Shaping a minibinder against a PrcB C-terminal domain

Our target is a PrcB C-terminal domain-containing protein from Tenacibaculum, or possibly one domain of it. Its sequence is: MSQSSQINFIDLYQGSLHGAGEEGLAEGTLVIKSATDWESFLNKINSVNNISGQFNSIIDFSKNYVIVAVDSVRSTSGFSIKLTKAQDEKDKLIINVTNKGPKPTDMVAMALMQPIDIIVINKTNKKIIFVTK

We start from this 87-residue minibinder: MILAIDISGTSLEAIERFARALSGKVEIVFFRRNPSEEQPELIRSLRRRGLLRPFSEEEIAKAAQKVRVFSDEELEEIIREVEEAEQ

A model of the two together, with the target as the first chain:
């Protein structure tokens, strides 16, 4: 059980986009494996607001991948999306994608927000499997 | 200057009217108890018409600390005061 069996998650950014979908990101998950794809992604999330200024966006893709989860555009505050490690097996990495919304009694802002979670993982040959919870 | 208003007891028609009356004069973040039905098209319409700007998460969180409850009568008085000051 050496390097390939142990995948560490580093939280990079969790928050929301405020462009009402104008950033052009569909809901779903992304595995970003190159600096070129990462730069394209950063250009999208920064197209309306400066998002990457809130985190260290310099990533060494010779050693790392970036994993992203994007929610749908929500009409209130209080929603979030989060990536967590479910199982780290020999040949596969199972990642939970958890959506949360406000409780009925919560006070929420009337705003168009698109939740997003960005993590960094070690580069791996494991099959990456997302499970929505 | 961002005014944070709790509109939980206010009709959807009144929300649009208030946003229109104060557009360009006072910036407003509307708050309410989590609705059972989301209203994305109302918010998109207000943004498209320039009646509601995209606030950052930080601005919304800060505004949430100062949310004030207004009755329909209080909202009407605010509109009247803003309109009079415009003269």
């Amino acid at each position: 059980m050496s390097q390939s069996s142990q995948i560490n998650f580093i939280d990079l950014y969790q928050g929301s986009l405020h462009g009402a979908g104008e950033e052009g990101l569909a809901e779903g998950t992304l595995v970003i494996k190159s600096a070129t794809d990462w730069e394209s992604f950063l250009n999208k999330i920064n197209s309306v607001n400066n998002i990457s200024g809130q985190f260290n966006s310099i990533i060494d893709f010779s050693k790392n991948y970036v994993i992203v989860a994007v929610d749908s555009v929500r009409s209130t505050s209080g929603f979030s999306i989060k990536l967590t490690k479910a199982q780290d097996e020999k040949d596969k990495l199972i990642i939970n994608v958890t959506n949360k919304g406000p409780k009925p009694t919560d006070m929420v802002a009337m705003a168009l927000m698109q939740p997003i979670d960005i993590i960094v993982i070690n580069k791996t040959n494991k099959k990456i499997i997302f499970v929505t919870k | 200057m961002i005014l944070a208003i709790d509109i939980s007891g206010t009709s959807l028609e009144a929300i649009e009217r208030f946003a229109r009356a104060l557009s360009g004069k006072v910036e407003i973040v509307f708050f309410r108890r989590n609705p059972s039905e989301e209203q994305p098209e109302l918010i998109r319409s207000l943004r498209r018409r320039g009646l509601l700007r995209p606030f950052s998460e930080e601005e919304i969180a800060k505004a949430a600390q100062k949310v004030r409850v207004f009755s329909d009568e209080e909202l009407e008085e605010i509109i009247r005061e803003v309109e009079e000051a415009e003269q």

The site is mostly loops. The target's Pro104 to Met113 form a largely nonpolar stretch, with Ser75 to Ser77 nearby, along with Gly15 and Ser16 on a strand and the following loop, His18 to Ala20.

Every structure and every effect on binding here is a computational judgment from a predicted interface, not a measurement. Each trial mutates the binder and compares it with the reference, the best design so far.

The first trial combines Phe31Leu and Ile60Val. Phe31, on the second strand, rests against target Val108 and Ala109, while Ile60, in the third helix, meets Ala109 and Met113. In this variant, the binder's predicted hold is far weaker. Leu31 keeps its partners and adds Met107, but Val60 loses Met113, and hydrogen bonds to target Ser75 and Ser16 disappear. Smaller side chains may fill this surface less well, though we cannot single out either mutation.

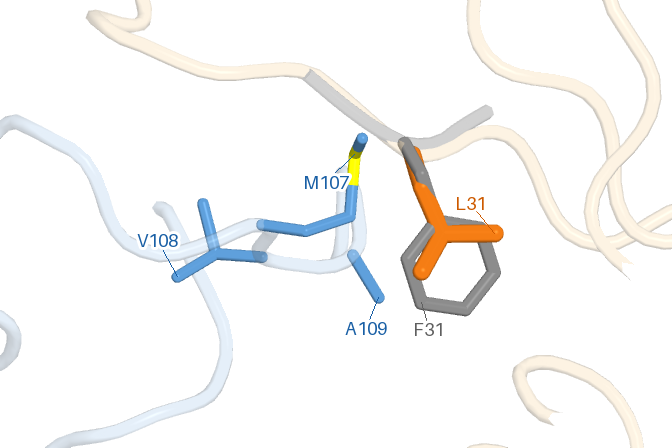
Phe31Leu beside target Met107, Val108 and Ala109, with the old side chain gray, the new one orange and target residues blue. These views use one predicted model apiece and draw its polar contacts as dashes; the text follows the consensus of the predictions, so the two can differ.

Next come Arg32His and Glu38Arg. Arg32, in the loop after that strand, makes a backbone hydrogen bond with target Val108 and lies against Met110; Glu38, in the second helix, hydrogen-bonds to target Ser75. With these mutations, the binder may well bind less avidly, the prediction says. His32 keeps the backbone bond but leaves Met110, and Arg38 finds no lasting partner. Replacing a hydrogen-bond acceptor with a donor could contribute.

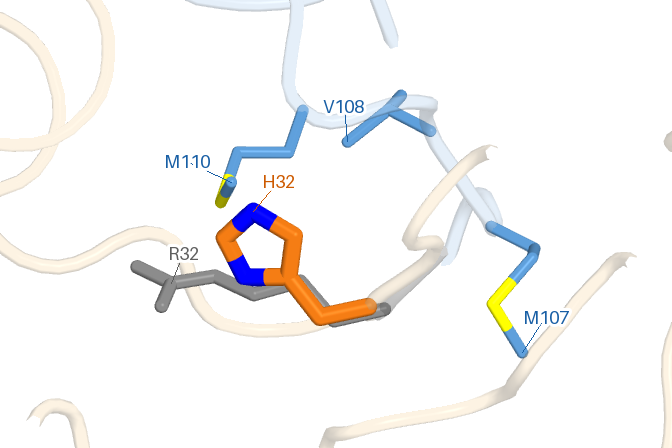
Arg32His near target Met107, Val108 and Met110.

Now take Ile7Tyr and Phe31Trp. Ile7, in a loop, touches target Met110, and Phe31 covers Val108 and Ala109. If both are engineered in, the target is expected to find the binder a far looser partner. No reliable bound arrangement emerges. Perhaps the larger rings, one or both, cannot be accommodated.

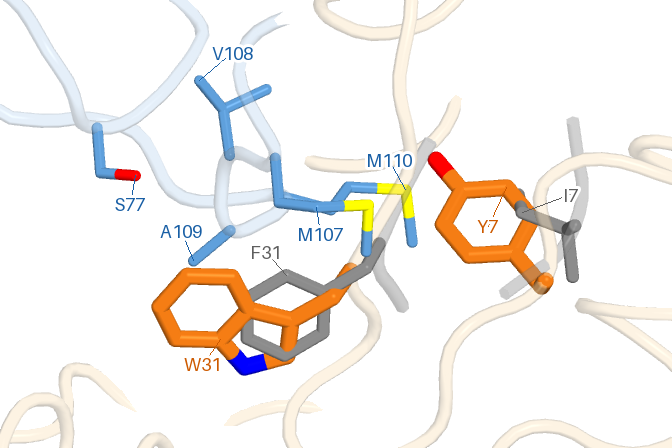
Phe31Trp and Ile7Tyr with target Ser77 and Met107 to Met110.

Pro54Asn changes a loop residue that leans on target His18. Versus the reference, this variant is probably the stronger binder in the model, and it becomes the new reference. Asn54 still touches His18. Elsewhere, the binder's Arg33 gains contact with target Thr105 and Met107, while its Asn34 gives up bonds to Pro102 and Lys103. Removing proline may let the backbone settle differently, but the local contacts do not explain the gain.

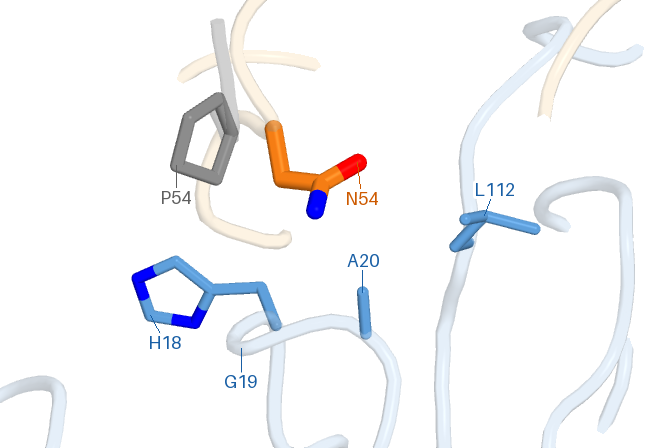
Pro54Asn near target His18, Gly19, Ala20 and Leu112.

Phe30Arg alters a second-strand residue that shares a backbone hydrogen bond with target Met110 and also packs against it. The variant looks, computationally, like a far worse binder than the reference. The model cannot place it convincingly on the target. A charged side chain is presumably a poor substitute for an aromatic ring beside methionine.

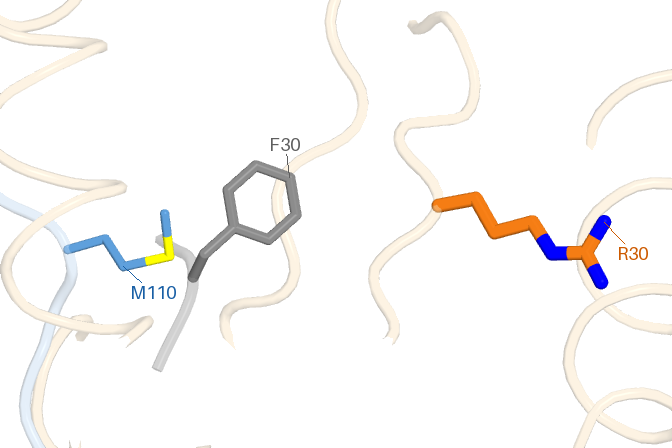
Phe30Arg, overlaid on the earlier design's pose, beside target Met110.

Arg32Ala trims the residue that bonds to the backbone of target Val108 and touches Met110. In this variant, the computed hold is essentially unchanged, so the reference stays. Ala32 keeps the backbone bond, and the binder's Pro40 picks up Met110. Position 32 seems to contribute mainly through its backbone.

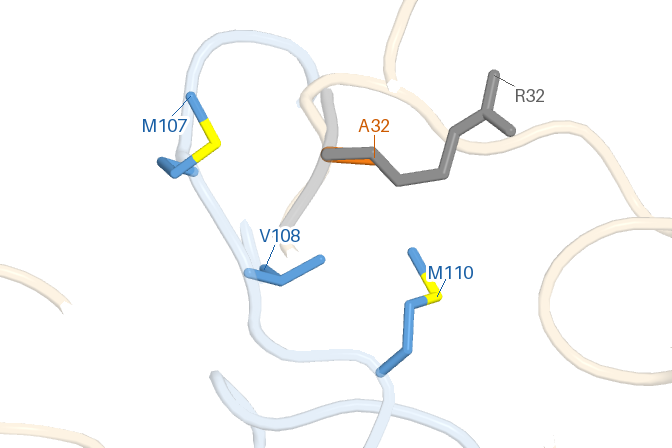
Arg32Ala beside target Met107, Val108 and Met110.

We turn to Arg44Tyr and Glu57Lys. Arg44, in the second helix, lies against target Leu112. Glu57, in the third, touches target Gly15 and hydrogen-bonds to both the backbone and side chain of Ser16. With this pair, the binder is predicted to bind far less avidly. There is no trustworthy complex to inspect. Lysine cannot accept hydrogen bonds as a carboxylate does, although the tyrosine could also be responsible.

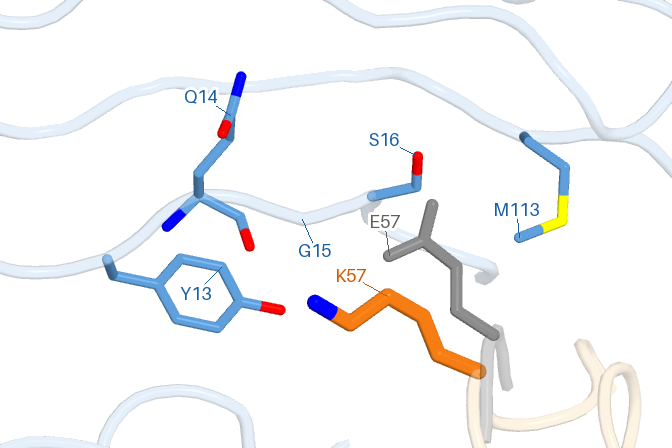
Glu57Lys, overlaid on the earlier design's pose, with target Tyr13 to Ser16 and Met113.

Gln39Val and Ser56Thr involve a second-helix residue touching target Met110 and a loop residue touching His18. If these go in, the target should, by prediction, find a looser partner. Both new residues keep those contacts, while the binder's Pro35 leaves target Thr76 and its Pro40 gains Met110. Branching near the backbone might strain the local shape, but the contacts offer no clear explanation.

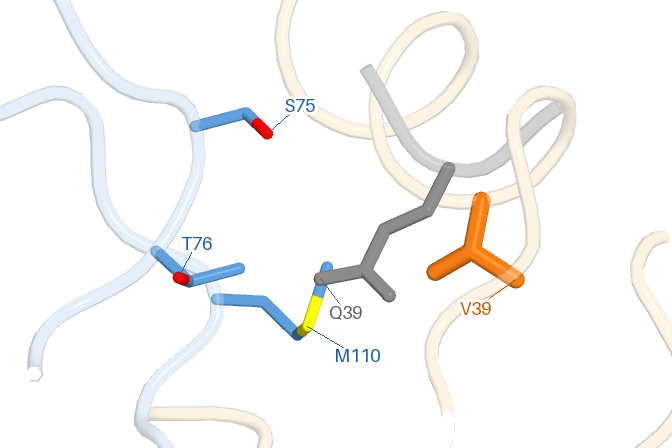
Gln39Val near target Ser75, Thr76 and Met110.

Arg33Tyr replaces the loop residue that hydrogen-bonds to the backbone of target Thr105 and lies along Thr105 and Met107. Versus the reference, this is probably much the weaker binder, as modelled. Tyr33 sits against target Pro102 and Lys103 instead, the binder shifts, and its Asn34 loses a backbone bond to Pro104. A rigid ring apparently cannot follow the arginine's flexible path.

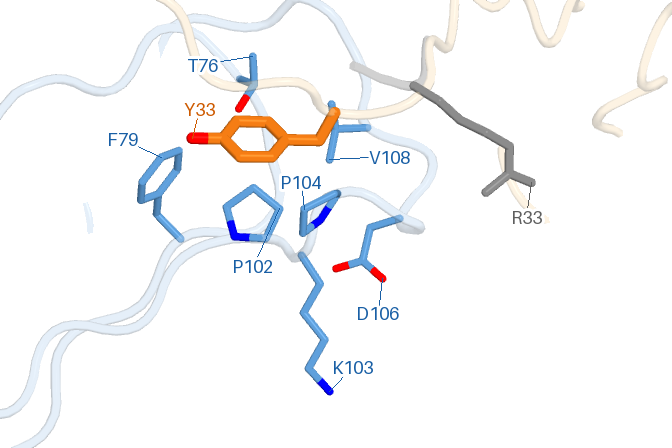
Arg33Tyr with target Thr76, Phe79, Pro102 to Pro104, Asp106 and Val108.

In the same loop, we have Arg33His with Pro35His. Arg33 engages target Thr105 and Met107, and Pro35 nestles against Thr76 and Val108. The variant looks like a worse binder in the prediction. His33 retains only Met107, and His35 merely grazes Pro104. Either the lost hydrogen bond or the lost proline packing could account for that.

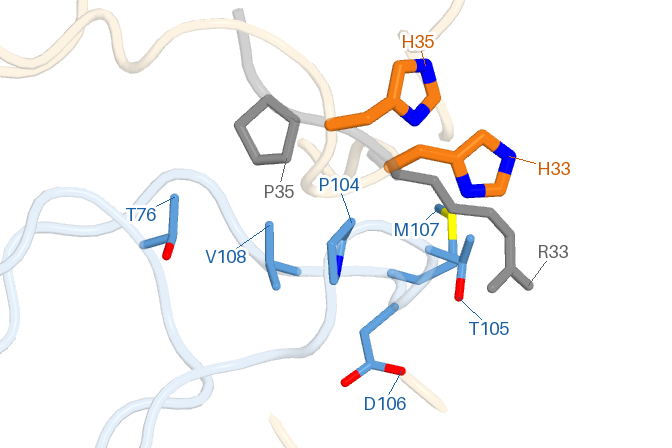
Arg33His and Pro35His with target Thr76 and Pro104 to Val108.

Ile43Thr and Arg47Ile sit a turn apart in the second helix. Ile43 touches target Ser75, Met110 and Leu112, while Arg47 touches Ala20 and forms a salt bridge with Glu22. In this variant, the modelled hold is stronger, and both mutations carry forward. Thr43 meets Met110, Ala111 and Leu112, and Ile47 covers Ala111 and Leu112. The binder's Arg48 and Asn54 gain hydrogen bonds to the backbones of target Ala20 and Leu112, respectively. A snugger nonpolar fit plausibly outweighs the lost salt bridge, though the credit belongs to the pair.

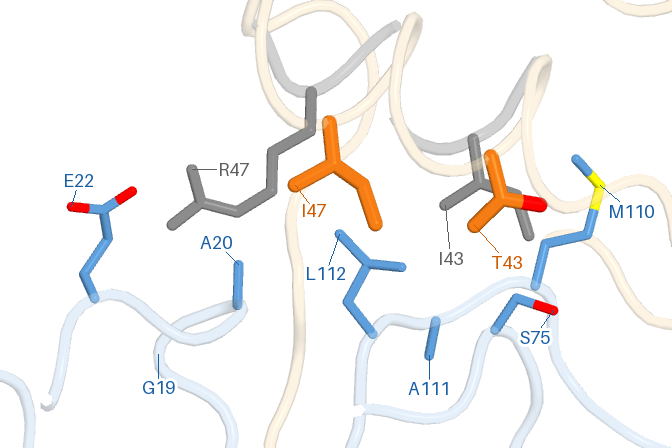
Ile43Thr and Arg47Ile with target Gly19, Ala20, Glu22, Ser75 and Met110 to Leu112.

Thr43Tyr revisits the residue now facing target Met110, Ala111 and Leu112. With it, the binder may well bind less avidly, according to the model. Tyr43 keeps those partners and even hydrogen-bonds to the Met110 backbone, but the binder's Ile47 loses Ala111 and its Arg48 loses the bond to Ala20. The ring may prop the helix away, so a new bond comes at its neighbors' expense.

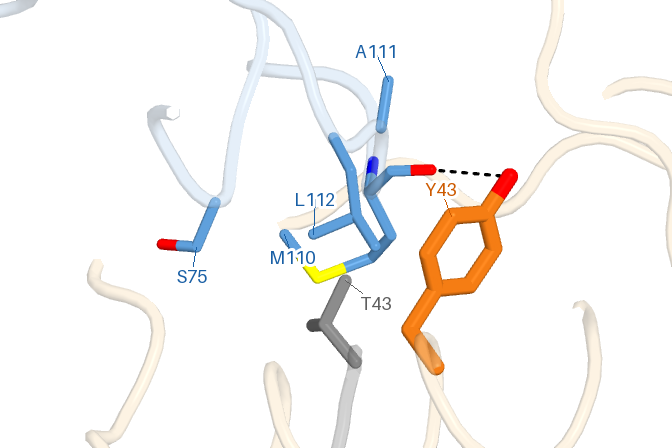
Thr43Tyr against target Ser75, Met110, Ala111 and Leu112.

Next, Arg32Ala comes with Pro40Gln. Arg32 now offers only its backbone bond to target Val108, and Pro40, in the second helix, just brushes Ser75. If both are built in, the target is predicted to find a tighter partner, and this becomes our reference. Ala32 keeps the bond, Gln40 reaches across Ser75, Thr76 and Met110, and the binder's Arg44 hydrogen-bonds to Ser75. Because Arg32Ala alone was neutral earlier, glutamine's reach is the likelier cause, although it is never tested alone.

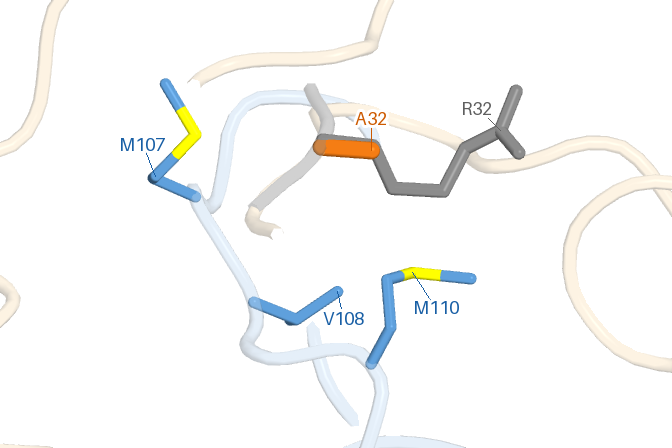
Arg32Ala with target Met107, Val108 and Met110.

Ala32Lys and Pro35Thr change the residue bonded to target Val108 and the proline now resting on Val108 and Met110. Versus the reference, the variant is expected to be the weaker binder. Lys32 preserves the backbone bond, but Thr35 moves to target Thr76, and the binder's Gln40 loses Thr76 and Met110. Proline may help organize this corner, though lysine's part is not separated.

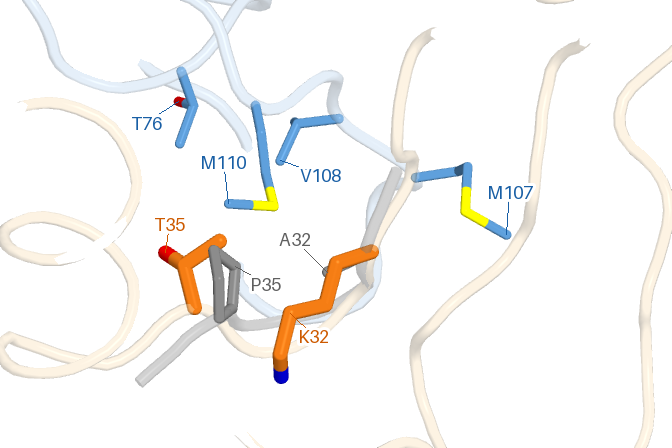
Ala32Lys and Pro35Thr near target Thr76, Met107, Val108 and Met110.

Consider Arg33Met with Ile60Lys. Arg33 bonds to the backbone of target Thr105 and touches Met107; Ile60 rests on Ala109 and Met113. In the model, this looks like a worse binder than the reference. Met33 touches Thr105 and Met107 without the bond. Lys60 trades Met113 for Ala111, and the binder's Glu57 loses contacts with target Gly15 and Ser16. A charge on that nonpolar patch may unsettle the third helix, but either mutation could contribute.

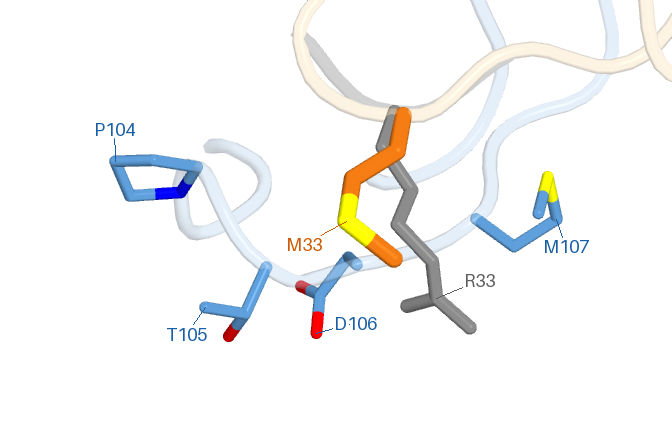
Arg33Met beside target Pro104 to Met107.

Arg33Gln and Glu57Asp shorten both the arginine at target Thr105 and Met107 and the glutamate that touches Gly15 and Met113 and bonds to Ser16. In this variant, the predicted hold is about the same, and we keep the reference. Gln33 only touches Thr105, while Asp57 preserves the hydrogen bonds to Ser16. This suggests that the Thr105 bond is dispensable and that a shorter carboxylate will serve at position 57.

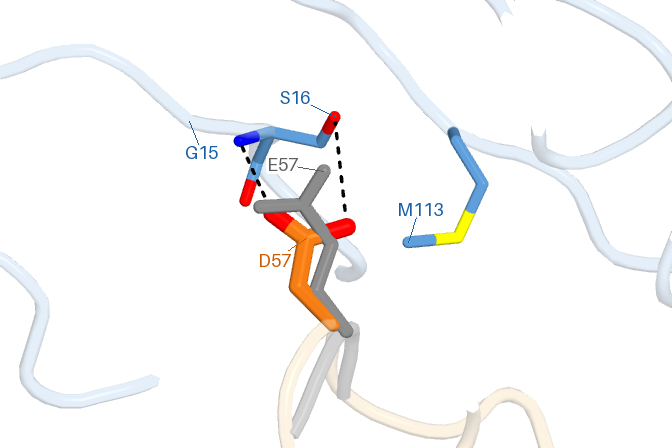
Glu57Asp with target Gly15, Ser16 and Met113.

Now we have Ile47Arg and Glu57Ala. Ile47 covers target Ala111 and Leu112, and Glu57 bonds to Ser16. With these, the binder is computed to bind less avidly. Arg47 restores the salt bridge to target Glu22 but leaves Ala111. Ala57 touches only His18, and the binder's Asn54 loses its bond to target Leu112. The salt bridge apparently cannot repay the combined losses.

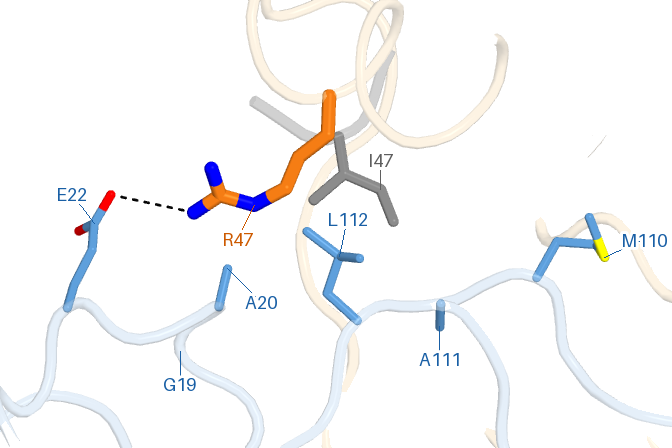
Ile47Arg with target Gly19, Ala20, Glu22 and Met110 to Leu112.

Gln39Val and Phe55Pro affect residues at the fringe: Gln39 skims target Met110, and Phe55, in a loop, skims His18 and Met113. If both are introduced, the target is expected to find an essentially unchanged partner, so neither is kept. Val39 stays peripheral, Pro55 gains target Ala111, and the binder's Glu57 loses its bond to the Ser16 side chain. Those changes may roughly cancel.

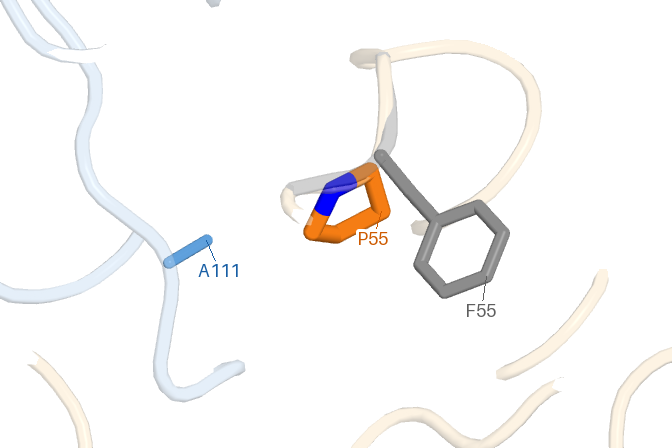
Phe55Pro beside target Ala111.

The best design overall carries Arg32Ala, Pro40Gln, Ile43Thr, Arg47Ile and Pro54Asn. Its interface is confidently modelled, and it is predicted to bind far better than the starting design. Its sequence is: MILAIDISGTSLEAIERFARALSGKVEIVFFARNPSEEQQELTRSLIRRGLLRNFSEEEIAKAAQKVRVFSDEELEEIIREVEEAEQ

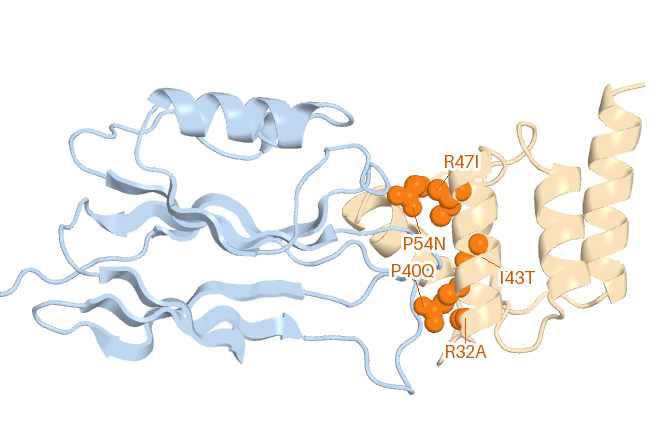
The final complex, with the target pale blue, the binder pale orange and side chains that differ from the start as orange spheres.

So what does this target want? The predictions favor a binder that follows the target's Met107 to Met113 stretch, making backbone hydrogen bonds from positions 30 and 32, with phenylalanines at 30 and 31, proline at 35 and isoleucine at 60 supplying nonpolar packing. Alanine is enough at 32. Along the second helix, they favor glutamine at 40 beside target Ser75 and Thr76, and a compact threonine at 43 paired with isoleucine at 47 over Met110 to Leu112. Around that core, they favor polar partners: a flexible arginine or glutamine at 33, arginines at 44 and 48 bonding to target Ser75 and Ala20, asparagine at 54 for the His18 and Leu112 backbones, and a carboxylate at 57 for Ser16.

The predictions argue most directly against arginine at 30 and tyrosine at 33 or 43. With less certainty, because the mutations came in pairs, they discourage resizing 31 or 60, putting lysine at 60, replacing the proline at 35, and removing the acid at 57.